A phenylalanine sits out on a loop near the start of our target's chain, offering its ring to whatever comes near. The protein is the molybdopterin synthase sulfur carrier subunit from Bacillales, and our binder is a nanobody. Every structure and outcome you will meet is computed, not measured.

Here is the target: MIKVLFFAGMQEAAGTSEMTWDRETVTVEEVRKHVQEVYPQLVQAGVVPVAVNEEFAGEEDPVQAGDTVAFIPPVSGG

And here is the starting nanobody: QVQLQESGGGLVQAGGSLRLSCAASGSISSALLLGWYRQAPGKQRELVAAILFGKLTFYANSVKGRFTISRDNAANTVYLQMNSLKPEDTAVYYCNVSRRDSSGELRDYWGQGTQVTVSS

Co-folded model of the target and the binder:
């Protein structure tokens, strides 16, 4: 299970602070797409900084089962 | 329930410095995010600086090299040292803490804000 954390305006827009995804290995880019599929209202999920296991990550960086992905919105509204 | 109170705002000339403080009514040592946001008139509230997972720091490009976020876990206080202030830094600055409550749910807490005004 991959765990995804939402903060600030993303938490409010999603209506939850967390979600999980049952995958073994994906990329950061694939996590963004999945989040947008589950929560289409999170329009900023495609662009905000992401940390994987407490490190900032690039789009092609791997995300594995057991990892935590945090979305850090630079804008709290909207 | 965590209450946050900002202080240290005020009027300062361009080039000056201010140190903002945010006192929390509960522990911040376990917080997933400790942050400062700001909102200028007519603009969206934007993230200025954050400490994530107790160690990872983020700064907006507009403040890198000038602002420093820090914390004192024993005092339950988050700080924002603001140096080389510019008129475009004028805004209400808000403290933000995200941590799990007693039920295990991740919650966002916000202060009331403190005004920072930078005159040219």

We number straight along each chain, without an antibody scheme. The ring I mentioned is the target's Phe7, and the binder surrounds it with Leu32 and Leu33 from CDR1 and Ser98 and Leu106 from CDR3. CDR2 covers the target's Glu54, Phe56 and Ile72, while the framework holds its tail. Each variant is made from the best design so far, the parent. Replacements are always in the binder.

Take Leu56 to Lys, in CDR2. The predicted effect on affinity is detrimental. The leucine lies against the target's Glu54, Glu55 and Phe56, and with lysine there is no reliable model of the complex. The glutamates might seem to invite a positive charge, but nonpolar contact probably matters more here.

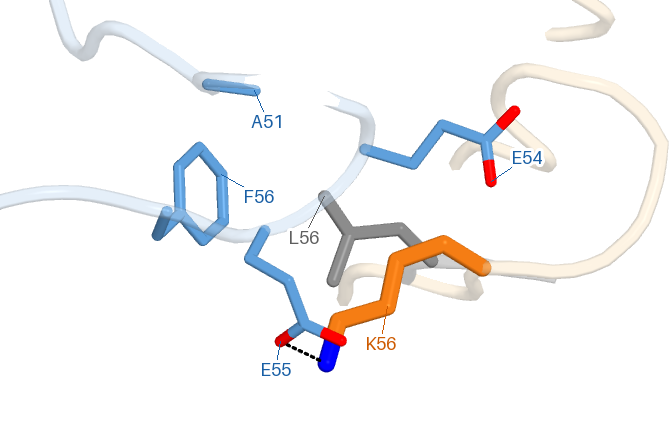
Leu56 to Lys near the target's Glu54, Glu55 and Phe56, with the old side chain gray, the new one orange and the target's residues blue. The close-ups each come from a single predicted structure, whose polar contacts are dashed; the text counts only contacts that most of the models share.

When Leu52 to Lys and Arg100 to Val enter the parent together, predicted binding is greatly weakened. Leu52, in CDR2, rests on the target's Ile72, and Arg100, in CDR3, forms a salt bridge with its Glu18. The variant finds no dependable pose. Either a charge against the isoleucine or the missing bridge could be responsible.

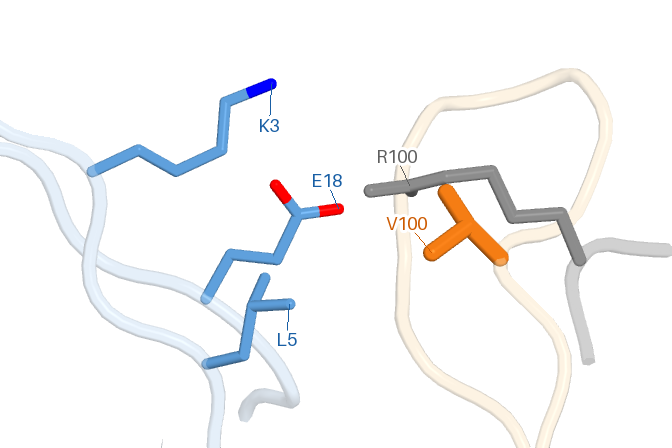
Arg100 to Val, laid onto the parent's pose, near the target's Lys3, Leu5 and Glu18.

If we make Phe53 to His and Leu106 to Phe, binding is expected to be much poorer. Phe53, in CDR2, covers the target's Glu54 and Ala70, while Leu106 meets its Phe7 and Ser17. One position becomes more polar and the other bulkier, and the placement turns uncertain. We cannot divide the blame.

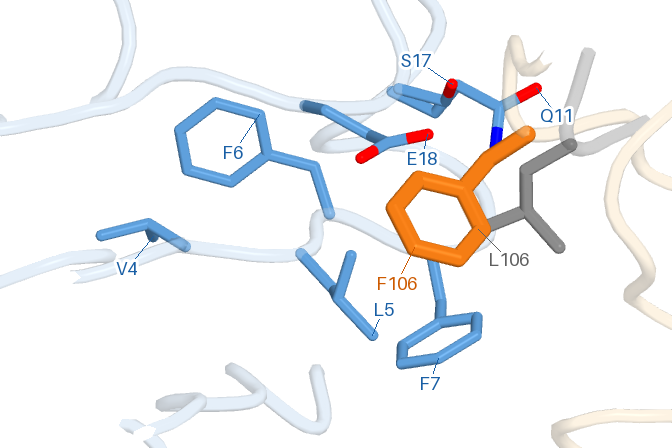
Leu106 to Phe, laid onto the parent's pose, near the target's Leu5, Phe7 and Ser17.

For Arg107 to Tyr, in CDR3, essentially no effect on affinity is expected. Both side chains merely graze the target's Gln11, so there seems little to gain or lose. We keep the parent.

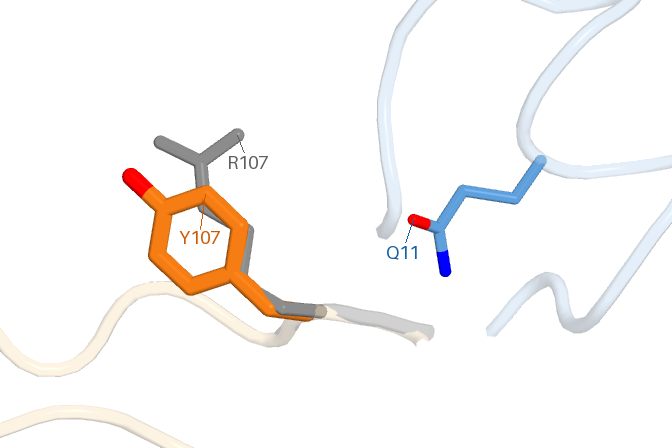
Arg107 to Tyr beside the target's Gln11.

With Arg100 to Asp and Asp108 to Ile, both in CDR3, modelled binding is sharply weakened. Aspartate cannot keep the salt bridge to the target's Glu18, and isoleucine cannot keep Asp108's hydrogen bond to the backbone of its Ala8. No convincing pose emerges, and either loss might contribute.

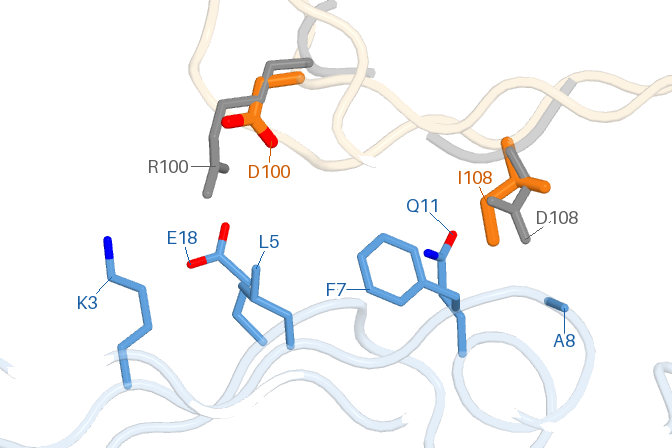
Asp108 to Ile and Arg100 to Asp, laid onto the parent's pose, near the target's Lys3, Ala8 and Glu18.

Make Arg100 to Glu alone, and binding is predicted to be poorer. Arg100 sits close to the target's Lys3, a like charge, so a reversal could look attractive. Yet the pose becomes unreliable, which suggests that pairing with the target's Glu18 outweighs that repulsion.

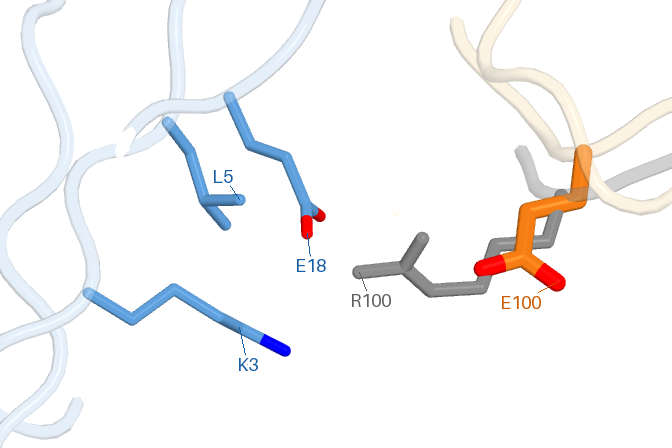
Arg100 to Glu near the target's Lys3, Leu5 and Glu18.

Now Phe58 to Arg, in CDR2, with Asp108 to Met. The computed effect on affinity is strongly beneficial. Phe58 leans on the target's Phe56, whereas the arginine reaches its Val75. Met108 trades the hydrogen bond for close contact with the target's Ala8 and Glu12.

The whole binder shifts, too. Its Tyr37 and Arg45 release the target's Ser76, its Glu46 hydrogen-bonds to that serine, and its Leu33 and Leu47 settle against the target's Pro73. Long, flexible side chains may allow a better seating, though neither replacement can claim the credit alone. This becomes the parent.

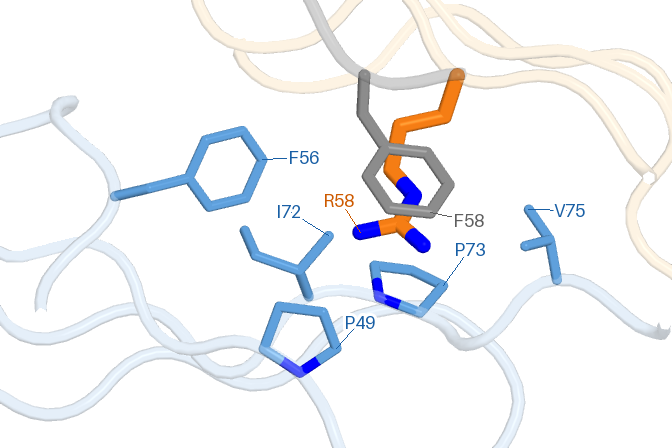
Phe58 to Arg near the target's Phe56, Ile72 and Val75.

When Lys55 to Tyr is introduced in CDR2, predicted binding improves. In this parent the lysine simply lies against the target's Glu54, while the tyrosine hydrogen-bonds to that residue's backbone. The new bond plausibly outweighs the contacts lost elsewhere, between the binder's Asn61 and the target's Gly77 and between the binder's Leu106 and the target's Phe7. We carry the tyrosine forward.

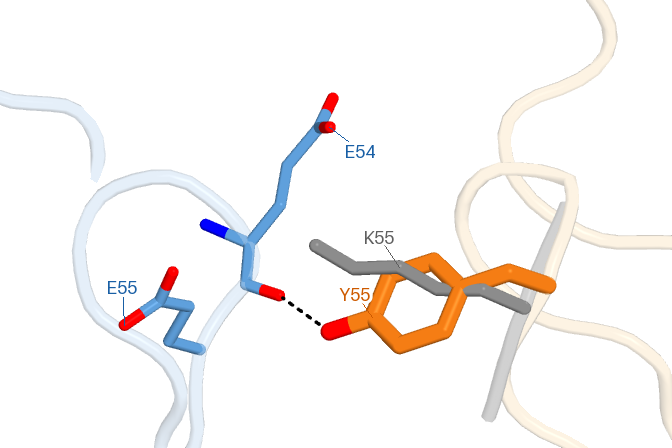
Lys55 to Tyr beside the target's Glu54 and Glu55.

If we make Glu105 to His, in CDR3, binding is expected to be comparable. Either residue only brushes the target's Glu18. The binder's Leu106 gains a backbone hydrogen bond to that glutamate, and its Glu46 nestles against the target's Ser76, but with no clear benefit. The parent stays.

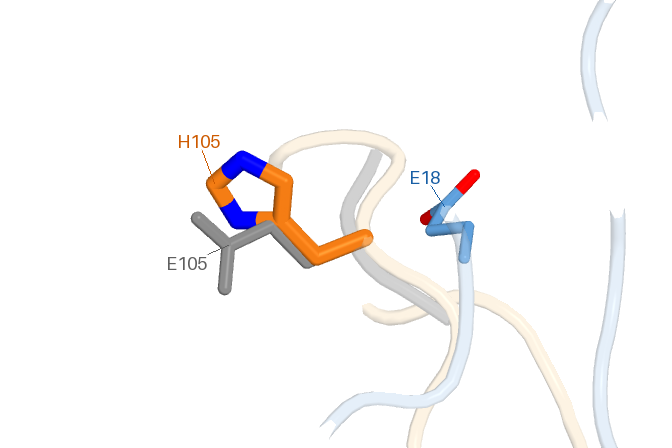
Glu105 to His beside the target's Glu18.

For Leu52 to Gly, the predicted effect on affinity is severely detrimental. Glycine leaves nothing to cover the target's Ile72, and the complex no longer models reliably. It may also loosen CDR2. Together with the earlier lysine, this points to a need for nonpolar bulk here.

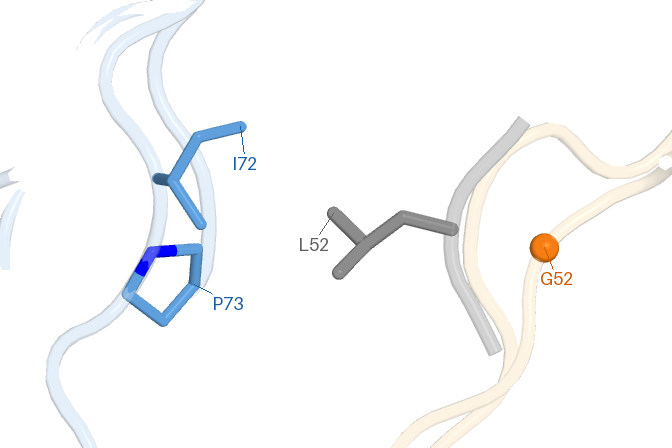
Leu52 to Gly, laid onto the parent's pose, near the target's Ile72 and Pro73.

When Thr57 to Ile and Tyr59 to Gln, in CDR2, come in with Arg107 to Tyr, computed binding is improved. Position 57 has no lasting contact before or after, position 59 still skims the target's Val75, and Tyr107 just reaches its Ser17. These contacts do not explain the gain, and Tyr107 alone made little difference in an earlier parent. All three go forward.

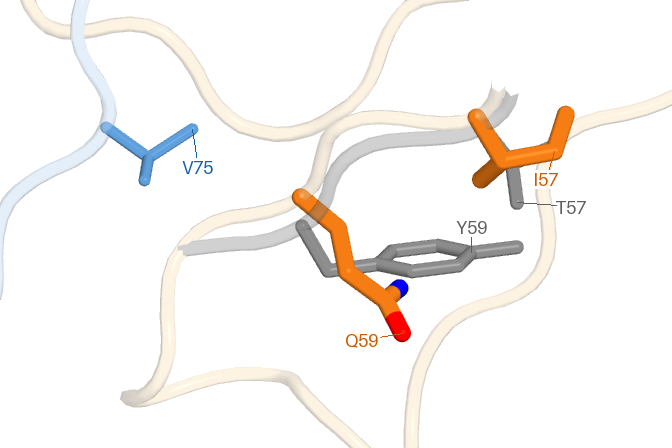
Tyr59 to Gln and Thr57 to Ile, with the target's Val75.

If Leu106 to Phe is made by itself, binding is predicted to be far poorer. The leucine now fits against the target's Leu5 and Ser17, and its backbone hydrogen-bonds to that serine. Phenylalanine keeps Leu5 and reaches the target's Phe7, but loses Ser17 altogether. The larger ring probably pushes the loop out of place.

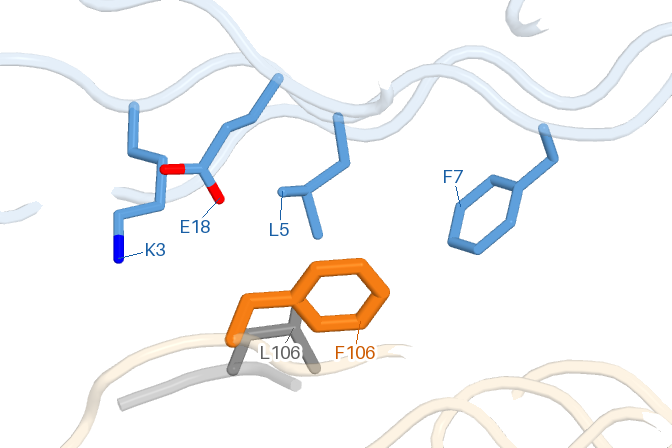
Leu106 to Phe, with the parent laid onto the new pose, near the target's Leu5, Phe7 and Glu18.

Consider Tyr55 to Phe. The expected effect on affinity is heavily detrimental. Only a hydroxyl is removed, but with it goes the means of bonding to the backbone of the target's Glu54, and no trustworthy pose remains. So tyrosine's advantage seems to depend on its polar tip.

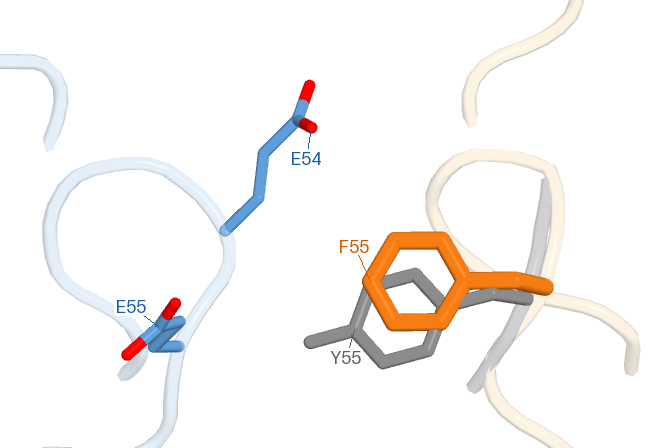
Tyr55 to Phe, laid onto the parent's pose, beside the target's Glu54 and Glu55.

When Tyr55 to Phe is joined by Arg58 to Tyr and Leu106 to His, predicted binding is greatly weakened. In the parent, Arg58 stretches across the target's Phe56, Ile72 and Val75, and Leu106 holds its Leu5 and Ser17. The variant cannot be placed with confidence. Since Phe55 does comparable harm alone, we learn little about the other two.

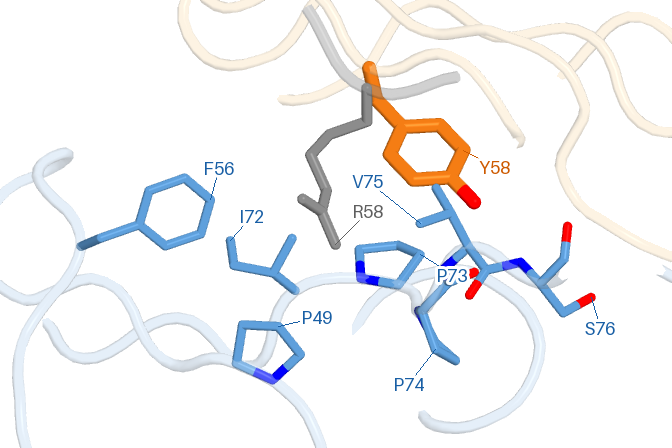
Arg58 to Tyr, laid onto the parent's pose, near the target's Phe56, Ile72 and Val75.

If we combine Leu33 to Ser, Phe53 to Asn and Arg100 to Glu, binding is expected to be much poorer. Leu33 spans the target's Phe7 and Pro73, and Phe53 covers its Ala51, Glu54, Ala70 and Ile72. Small polar residues would presumably leave those surfaces bare, while Glu100 repeats an unfavorable charge reversal. The pose is uncertain, and so is each replacement's share.

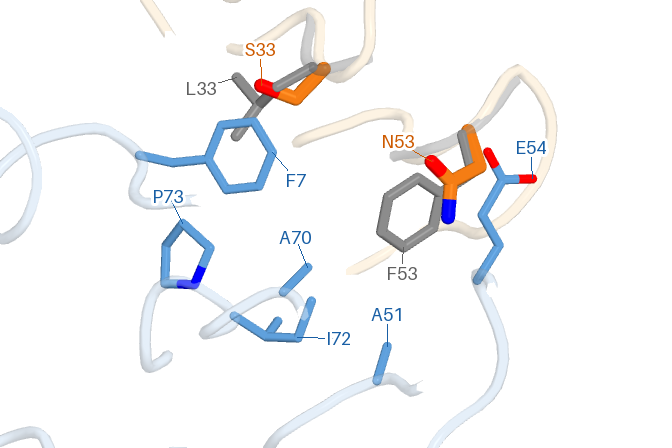
Phe53 to Asn and Leu33 to Ser, laid onto the parent's pose, near the target's Phe7, Glu54, Ile72 and Pro73.

Take Tyr55 to Arg, Arg58 to Leu and Met108 to Asp. The modelled effect on affinity is strongly detrimental. Arg55 keeps the backbone bond to the target's Glu54 and adds a salt bridge to its Glu55. But Leu58 hardly reaches the surface that arginine covers. Asp108 bonds to the backbone of the target's Ala8 and still meets its Gln11, yet lets go of its Glu12, as does the binder's Trp110. The lost contacts probably outweigh the new polar ones, though no single cause is isolated.

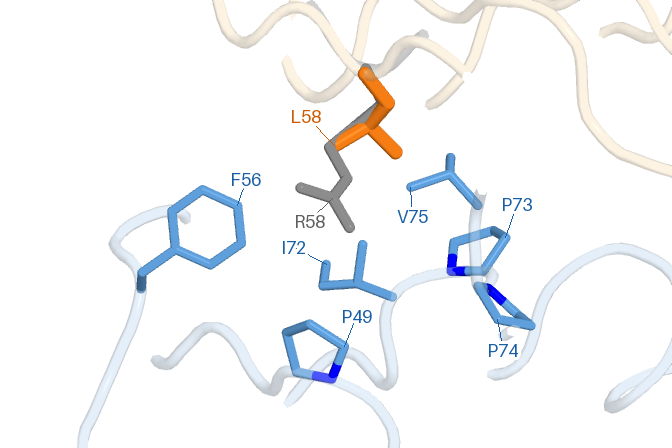
Arg58 to Leu near the target's Phe56, Ile72, Pro73 and Val75.

Our best design therefore carries Lys55 to Tyr, Thr57 to Ile, Phe58 to Arg, Tyr59 to Gln, Arg107 to Tyr and Asp108 to Met. It is predicted to bind far better than the start, with a confidently modelled interface.

Here is its sequence: QVQLQESGGGLVQAGGSLRLSCAASGSISSALLLGWYRQAPGKQRELVAAILFGYLIRQANSVKGRFTISRDNAANTVYLQMNSLKPEDTAVYYCNVSRRDSSGELYMYWGQGTQVTVSS

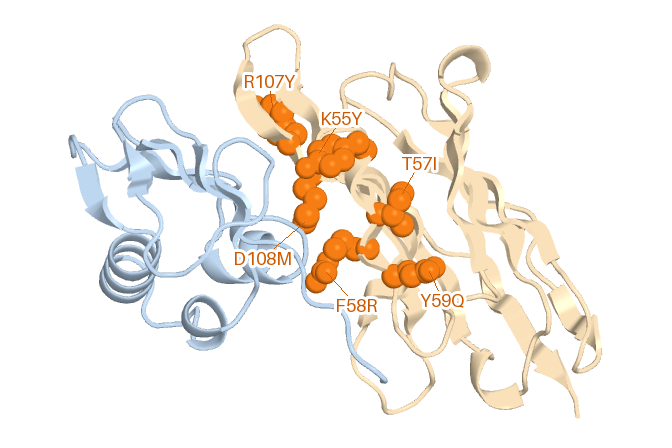
The whole final complex, with the target pale blue, the binder pale orange and side chains that differ from the start as orange spheres.

So what does this target want? The predictions favor nonpolar cover from the binder's Leu52 over the target's Ile72 and from its Leu56 over the target's Phe56. The binder's Leu33 and Phe53 extend that cover, though neither is tested alone. They favor tyrosine at binder position 55, bonding to the backbone of the target's Glu54, arginine at 100 facing its Glu18, and leucine at 106 against its Leu5 and Ser17. They also favor the binder's long Arg58 and Met108 as a pair, one across the target's Phe56, Ile72 and Val75, the other along its Ala8, Gln11 and Glu12.

Binder positions 105 and 107 look more tolerant. What the predictions advise against is glycine at 52, phenylalanine at 55 or 106, lysine at 56 and an acid at 100.